Substitutions in a minibinder against a dihydrofolate reductase family protein

The target is a dihydrofolate reductase family protein from Actinomycetes, and the sequence used may be a single domain of it. The site is a mostly helical surface bordered by loops, with a mix of nonpolar and charged residues. The binder has 64 residues, arranged as two helices joined by a loop.

Target sequence: MGRLIVQMQMSVDGYVEASDPTVSWQLWDWGADWPWDRPLRDRFNATFERADAILLSRPMVEEGYLAHWAGIADAMDAQSDFRFAHRITELDKVVLSSRPIVSHWERTTVVPGGFLAGVESLKADDRTYVTFGGVGFVSALIDVGAVDELELFINPAAAGGGRSIFPPRGIALELLESAGFASGIVVNRYRSAAARAPHSGRGRAAAADRASANIRNSVGVRPE

Starting binder sequence: MSEEDKEELRELLREFHKLYRKLERLFGSNPFDDPPEGDEEIREYRREFREYQRKLEEFRKKIR

Predicted structure:
Amino acid sequence: MGRLIVQMQMSVDGYVEASDPTVSWQLWDWGADWPWDRPLRDRFNATFERADAILLSRPMVEEGYLAHWAGIADAMDAQSDFRFAHRITELDKVVLSSRPIVSHWERTTVVPGGFLAGVESLKADDRTYVTFGGVGFVSALIDVGAVDELELFINPAAAGGGRSIFPPRGIALELLESAGFASGIVVNRYRSAAARAPHSGRGRAAAADRASANIRNSVGVRPE
Amino acid sequence: MSEEDKEELRELLREFHKLYRKLERLFGSNPFDDPPEGDEEIREYRREFREYQRKLEEFRKKIR
């Protein structure tokens, strides 16, 4: 059965994109200077070594994401910290699309028929998939229970507001690993509870709605 | 790579990051359907991205 890993950076207050685009919350914003400590950089790259394929949305393939990383891979040494860019070009790419698209990228398979049919297709094989955004695509995957594991790189900054990958109704997570790194990032790995309801004996939609209302975008009790 | 080349790469990657945020805004709310035909903001994004790609390609040629 297929397994889907989400790998993303996140602010300490739970956002993957800041509302104010001038807010700098990521220690590493995909630039050439990578200020993470070596063990953390190795952890990031290791997920690409575990993966059999990369799951992409149609816009990521057609609107420049893949072309960008292919260009970076050509510009950067394969033994550099940007080995993940080489892996993005080397791994099989699986693309979810509402329609057939023509792709000239090597090792790229387009799965048409819409989002749910595409998720069903990836779950039917035995591969490990990694996906890493964008926020809309990952949010949709989480919302339908497609994500098996979340690997979150929690940056030591609050964004103050923005976009979350988590549904407003909330979801339950099981901690697999938590590790702090010298750069100030904490990596949390969670199993998603997609195969388990947050509350036994209830409809999944109703449980998710109640949990969302009470927990995920609330900072606890009413602000004072 | 020279210090000037490293700075140019940093600028290219920052430009890409801005384009990536636009990609997310323009396509992210419905990542599986085609955008409306004739959308001017999407056409502008695609033009900007092609310009970025040309800059990246020129940089690649320079540093070989």
């Amino acid at each position: 059965m297929g397994r889907l890993i989400v790998q993303m950076q996140m602010s300490v207050d739970g956002y993957v994109e800041a509302s104010d685009p001038t807010v700098s919350w990521q220690l590493w914003d995909w630039g050439a200077d990578w200020p993470w400590d070596r063990p953390l950089r190795d952890r990031f790259n290791a997920t690409f070594e575990r993966a059999d394929a990369i799951l992409l949305s149609r816009p990521m393939v057609e609107e420049g994401y893949l072309a960008h990383w292919a260009g970076i891979a050509d510009a950067m040494d394969a033994q550099s910290d940007f080995r993940f860019a080489h892996r993005i070009t080397e791994l099989d790419k699986v693309v979810l699309s509402s329609r057939p698209i023509v792709s000239h990228w090597e090792r790229t398979t387009v799965v048409p028929g819409g989002f749910l049919a595409g998720v069903e297709s990836l779950k039917a094989d035995d591969r490990t998939y990694v996906t890493f955004g964008g926020v809309g695509f990952v949010s949709a995957l989480i919302d339908v229970g497609a994500v098996d594991e979340l690997e979150l790189f929690i940056n030591p900054a609050a964004a103050g507001g923005g976009r979350s990958i988590f549904p407003p109704r909330g979801i339950a997570l099981e901690l697999l690993e938590s590790a702090g790194f010298a750069s100030g990032i904490v990596v949390n790995r969670y199993r998603s509870a997609a195969a388990r309801a947050p509350h036994s004996g209830r409809g999944r939609a109703a449980a998710a709605d109640r949990a969302s209302a009470n927990i995920r975008n609330s900072v606890g009790v009413r602000p004072e | 790579m020279s210090e000037e080349d490293k700075e140019e790469l940093r600028e290219l990657l920052r430009e890409f990051h801005k384009l990536y945020r636009k990609l997310e805004r323009l396509f992210g709310s419905n990542p599986f359907d085609d955008p409306p035909e004739g959308d001017e903001e999407i056409r502008e994004y695609r033009r900007e991205f092609r310009e970025y790609q040309r800059k990246l390609e020129e940089f690649r040629k320079k540093i070989r």

All structures are computed, and each effect on binding is judged from a model's assessment of the interface, not measured. Each variant is made from and compared with the reference, the best design so far, whose substitutions are carried forward. Substitutions are always in the binder.

1. Tyr52→Trp, in the second helix, is predicted to weaken binding. Tyrosine hydrogen-bonds to target His68, whereas tryptophan only grazes target Ala67, and binder Leu56 and Ile63 lose their contacts as well. The larger ring, lacking a hydroxyl, appears to fit poorly here.

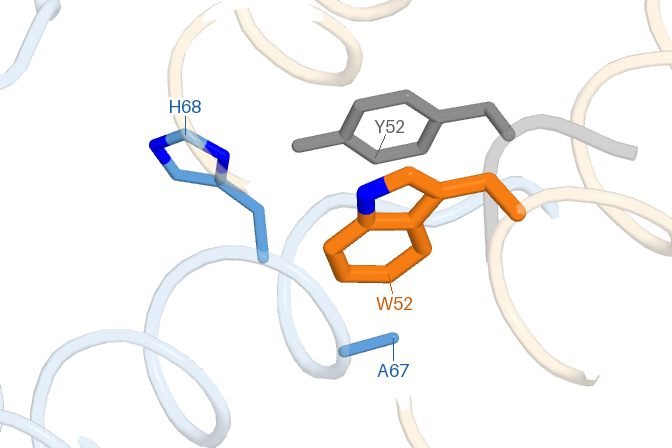
Tyr52→Trp beside target Ala67 and His68, with the old side chain gray, the new one orange and target residues blue. Throughout, dashed lines are the polar contacts of just the one model drawn; the text counts only contacts that most of the models share.

2. Phe16→Leu/Arg46→Ala/Leu56→Phe, spanning both helices, gives a large predicted loss. In the reference, Phe16 rests against target His68, Arg46 forms a salt bridge with target Glu63, and Leu56 covers target Gly71. The model cannot place the variant reliably, so its contacts are unknown and no single substitution can be blamed.

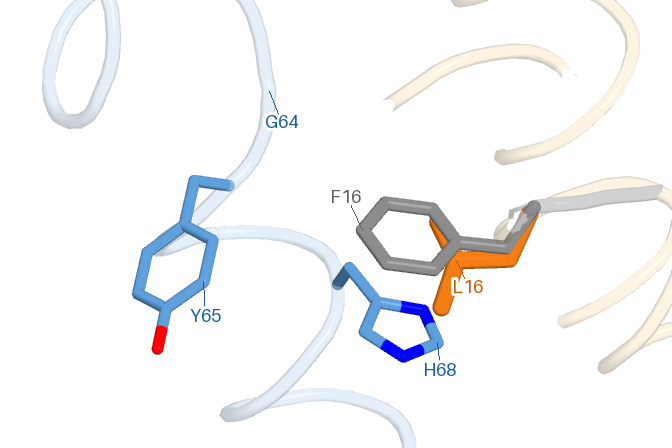
Phe16→Leu near target Gly64, Tyr65 and His68, with the variant laid onto the reference pose.

3. Arg60→Lys, late in the second helix, is predicted to strengthen binding and becomes part of the reference. Lysine keeps the salt bridge to target Asp74 and adds contact with target Ala75. Its slimmer tip may settle more easily against the target helix while supplying the same charge.

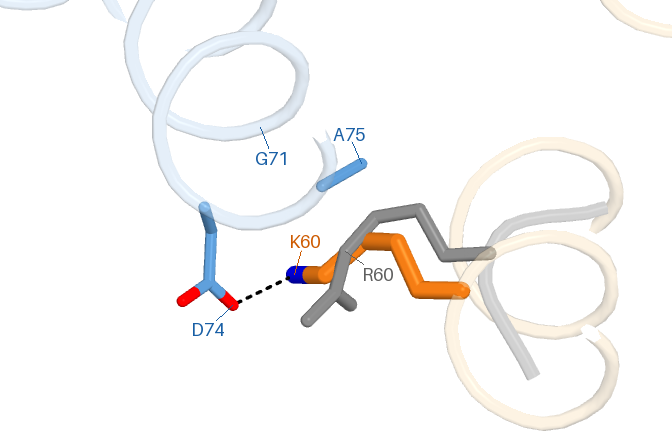
Arg60→Lys with target Gly71, Asp74 and Ala75.

4. Leu9→Phe, in the first helix, makes the design less likely to bind, by the model. Leucine sits among target Ala32, Met76 and Phe82, and phenylalanine keeps these neighbours while also reaching Ile72. The contacts do not explain the loss, though the rigid ring may crowd this nonpolar patch.

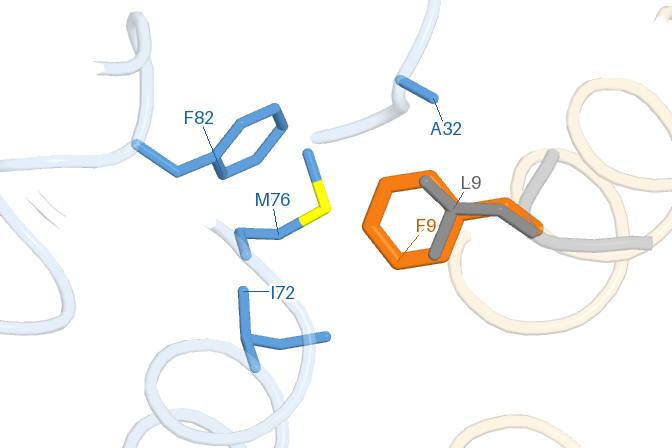
Leu9→Phe among target Ala32, Ile72, Met76 and Phe82.

5. Phe16→Ala, in the first helix, is predicted to weaken binding greatly. Alanine scarcely reaches target His68, against which the ring lay. The binder shifts, losing its Arg10 salt bridge to target Asp33, its Phe32 backbone hydrogen bond to target Ser98 and its Ile63 contact with target Ala75. This suggests that the ring helps seat the whole binder.

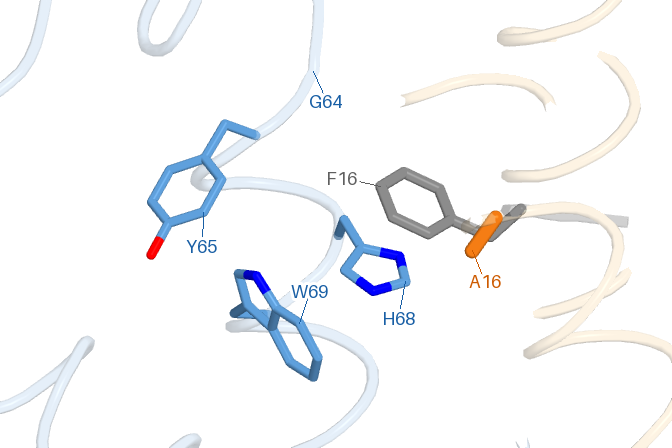
Phe16→Ala with target Gly64, Tyr65, His68 and Trp69.

6. Glu24→Tyr/Asp33→Gln/Tyr45→Asn, in the first helix, loop and second helix respectively, brings a large predicted loss. Tyr24 still touches target Gly134 but lacks glutamate's hydrogen bonds to the backbone of Gly134 and Val135. Gln33 gives up a backbone hydrogen bond to target Arg58, and Asn45 loses tyrosine's hold on target Glu63. The missing hydrogen bonds probably outweigh new contacts from binder Tyr52 and Gln53, but the individual effects cannot be separated.

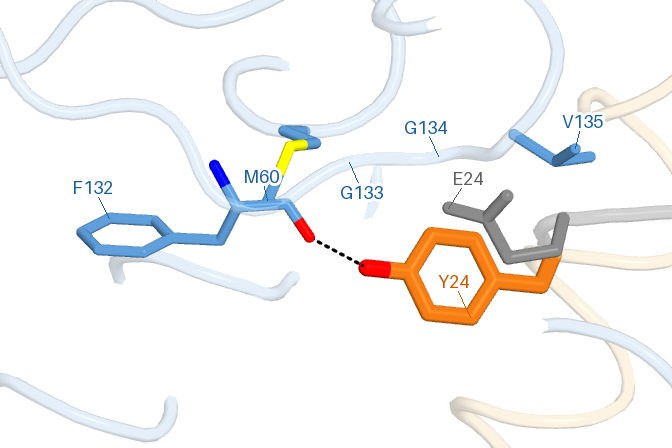
Glu24→Tyr near target Met60, Gly133, Gly134 and Val135.

7. Arg43→Glu, in the second helix, leaves predicted binding about the same and is not kept. Neither residue has a stable contact with the target, which probably explains why reversing the charge matters so little.

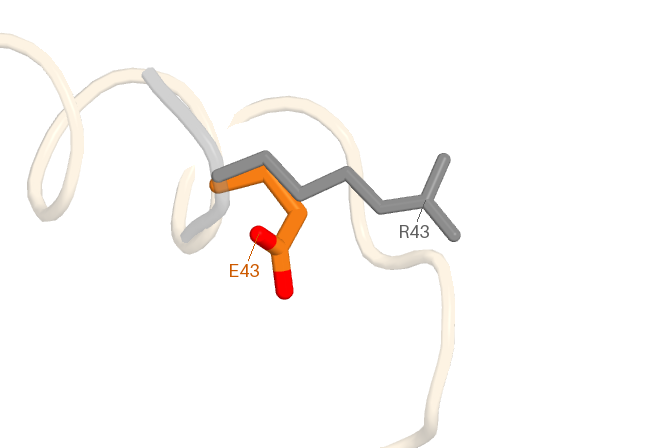
Arg43→Glu, with no target residue close enough to be drawn.

8. Phe16→Tyr/Gln53→Trp/Lys60→Arg, across both helices, results in a predicted loss. Tyr16 retains the contact with target His68, and Trp53 lies on target Ala67 and Gly71, where glutamine only brushed Ala67. Arg60 keeps the salt bridge but trades target Ala75 for Gly71. Restoring arginine reverses variant 3 and plausibly contributes, while the other two effects remain unresolved.

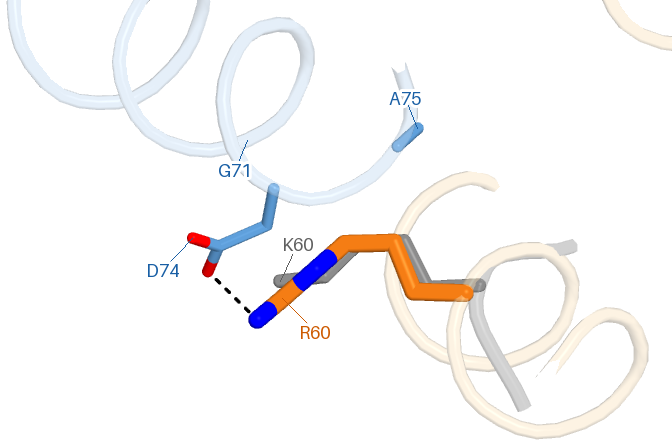
Lys60→Arg with target Gly71, Asp74 and Ala75.

9. Gln53→Met, in the second helix, yields a predicted gain and is carried forward. Methionine lies against target Ala67, which glutamine hardly reached. A flexible nonpolar chain is probably a better partner than an amide for alanine's methyl group.

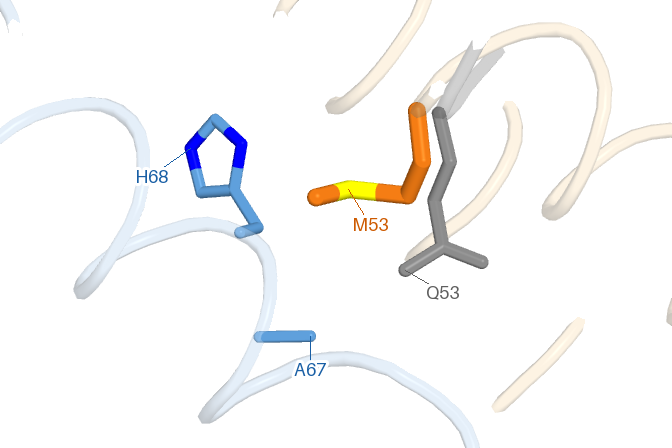
Gln53→Met beside target Ala67 and His68.

10. With Leu13→Gln, in the first helix, the model finds binding less likely. Leucine nestles among target Gly31, Ala32, Ile72 and Phe82. Glutamine gains a hydrogen bond to the backbone of target Trp30 but loses Ala32 and Phe82. The new bond apparently does not repay the cost of placing a polar group in nonpolar surroundings.

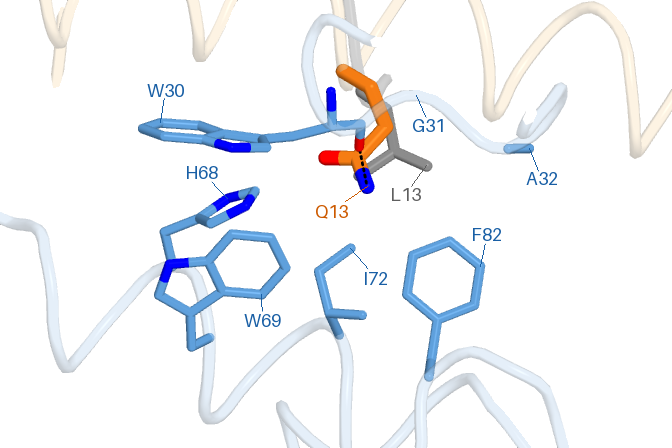
Leu13→Gln among target Trp30, Gly31, Ala32, Ile72 and Phe82.

11. Arg21→Lys, in the first helix, is essentially neutral for predicted binding, so the reference stands. The charge is conserved, and neither side chain engages the target consistently.

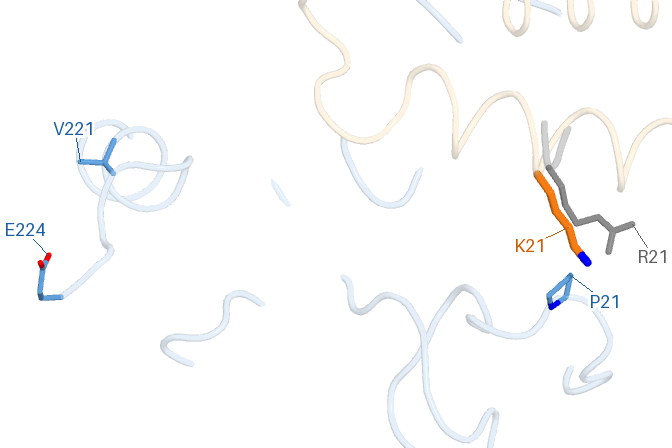
Arg21→Lys with target Pro21, Val221 and Glu224.

12. Lys60→Tyr is predicted to weaken binding sharply. Tyrosine still touches target Asp74 and Ala75, but being uncharged it cannot form the salt bridge. Added contacts from binder Met53 and Phe59 do not rescue the variant. Since lysine and arginine both make the bridge, positive charge appears to be the main requirement here.

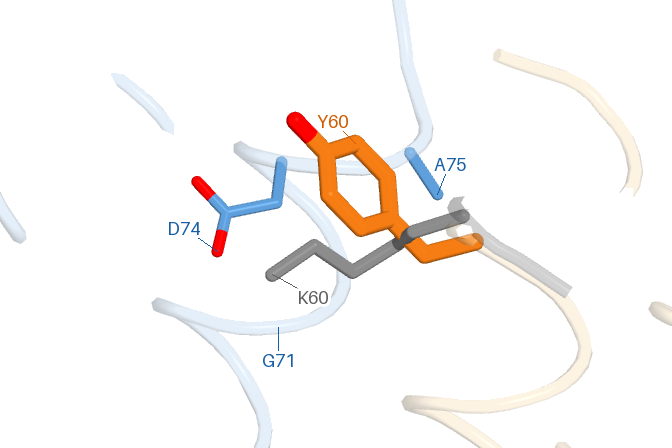
Lys60→Tyr with target Gly71, Asp74 and Ala75.

13. Asn30→Ile/Phe32→Glu/Phe49→Met, in the loop and second helix, is more likely to bind, by the model, and becomes the reference. Ile30 meets target Phe115, whereas asparagine had no lasting contact. Phe32 lay against target Leu96, Phe115 and Phe137 and made a backbone hydrogen bond to Ser98; Glu32 instead touches target Gly114 and hydrogen-bonds to the Phe115 backbone. Met49 keeps target Gly64 but releases Ala67. The binder also repositions: its Phe16, Leu23 and Ser29 gain contacts with target Tyr65, Pro59 and Gly136, respectively, while some other loop contacts lapse. Isoleucine may take over part of the nonpolar role of Phe32, but the gain can be credited only to the set.

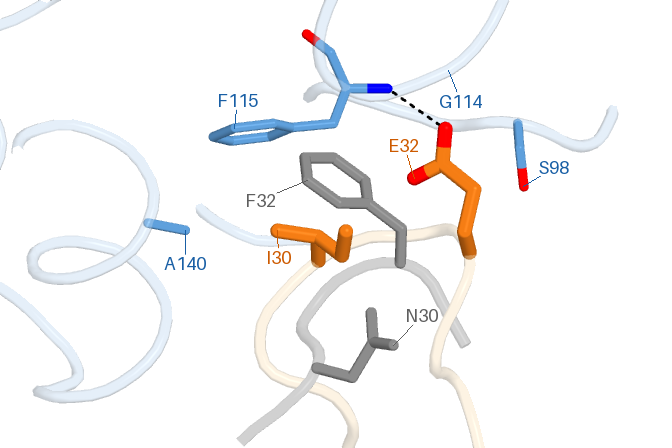
Phe32→Glu and Asn30→Ile near target Ser98, Gly114, Phe115 and Ala140, with the old binder laid onto the new pose.

14. Phe27→Leu, in the loop, produces a predicted loss. Phenylalanine spans target Pro59 and Glu63, while leucine reaches only Pro59. Nearby binder residues Leu23 and Glu24 also lose contacts, including the hydrogen bond to target Val135. The broad ring seems to brace this end of the first helix.

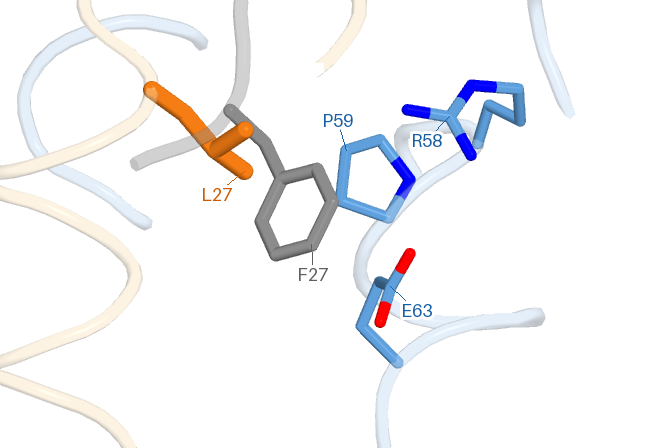
Phe27→Leu with target Arg58, Pro59 and Glu63.

15. Phe16→Ile makes binding far less likely, by the model. In the reference the ring touches both target Tyr65 and His68, but isoleucine keeps only His68. Binder Met1 and Leu9 lose contacts while Glu24 and Pro31 gain some, including a salt bridge from Glu24 to target Arg163. Together with the alanine result, this suggests that the position needs aromatic shape as well as nonpolar character.

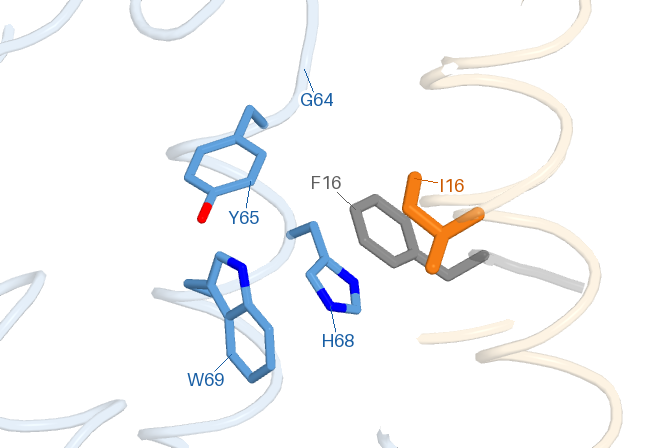
Phe16→Ile with target Gly64, Tyr65, His68 and Trp69.

16. Tyr45→Thr, in the second helix, is predicted to weaken binding. Tyrosine leans on target Glu63 and hydrogen-bonds to its backbone. Threonine makes no stable contact, and new contacts elsewhere do not compensate. Although it has a hydroxyl, it is probably too short to reach, like asparagine in variant 6.

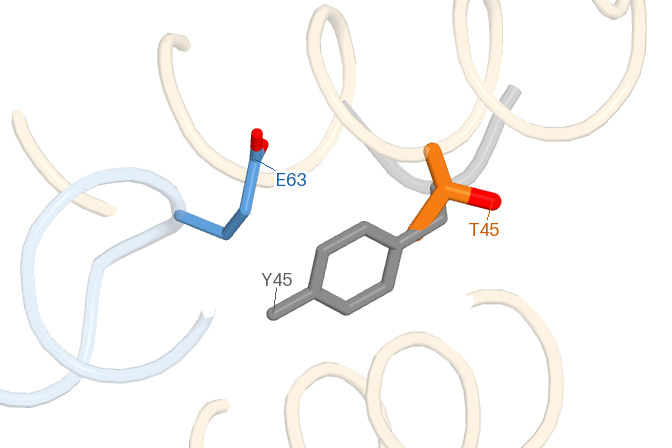
Tyr45→Thr with target Glu63.

17. Phe27→Asn causes a large predicted loss. Like leucine, asparagine keeps target Pro59 and loses Glu63. Binder loop residues Ser29, Ile30 and Pro31 also lose contacts, although His17 gains a hydrogen bond to the backbone of target Asp29. A small polar residue appears to support the loop even less well than leucine does.

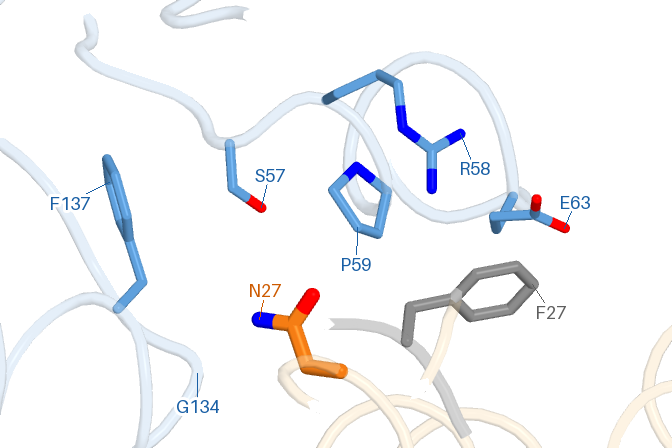
Phe27→Asn near target Arg58, Pro59, Glu63 and Phe137.

18. Arg10→Lys, in the first helix, makes no appreciable difference to predicted binding and is not adopted. Both residues form a salt bridge with target Asp33, so either positive side chain seems to serve. Binder Lys60 loses its contact with target Gly71 at no evident cost.

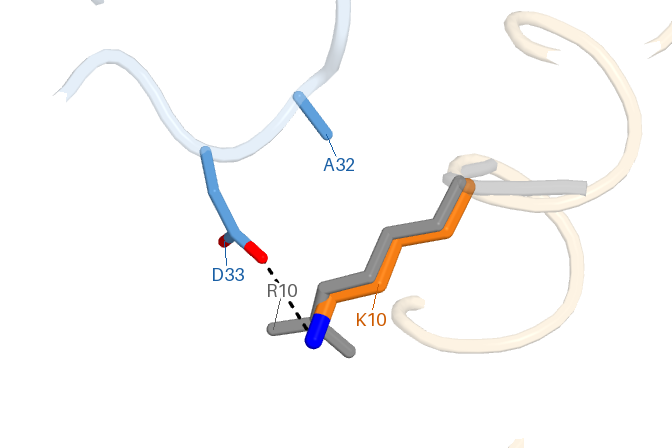
Arg10→Lys beside target Ala32 and Asp33.

The best design overall is variant 13, which carries Asn30→Ile/Phe32→Glu/Phe49→Met/Gln53→Met/Arg60→Lys. By the model it is far more likely to bind than the starting design, and its interface is predicted with confidence.

Final binder sequence: MSEEDKEELRELLREFHKLYRKLERLFGSIPEDDPPEGDEEIREYRREMREYMRKLEEFKKKIR

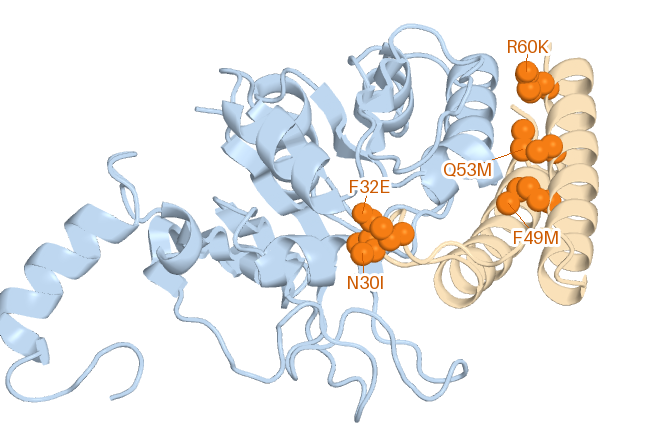
The final complex, with the target pale blue, the binder pale orange and the side chains that differ from the start shown as orange spheres.

Against this target, the predictions favor a binder with aromatic side chains at the centre of the interface: Phe16 against target Tyr65 and His68, and Phe27 across target Pro59 and Glu63. Binder Tyr45 and Tyr52 add hydrogen bonds to the target's Glu63 backbone and His68, respectively. Around these, the model prefers medium-sized nonpolar residues, with Leu9 and Leu13 in the patch around target Ala32 and Phe82, and Met53 on target Ala67. Binder Ile30, Glu32 and Met49 are favored as a set.

The favored designs also place positive charge opposite the target's aspartates: lysine or arginine at binder position 10 for Asp33, and preferably lysine at position 60 for Asp74. Binder positions 21 and 43 tolerate the substitutions tried. The predictions argue against smaller, non-aromatic residues at 16, 27 and 45, bulkier ones at 9 and 52, a polar residue at 13, and loss of the charge at 60.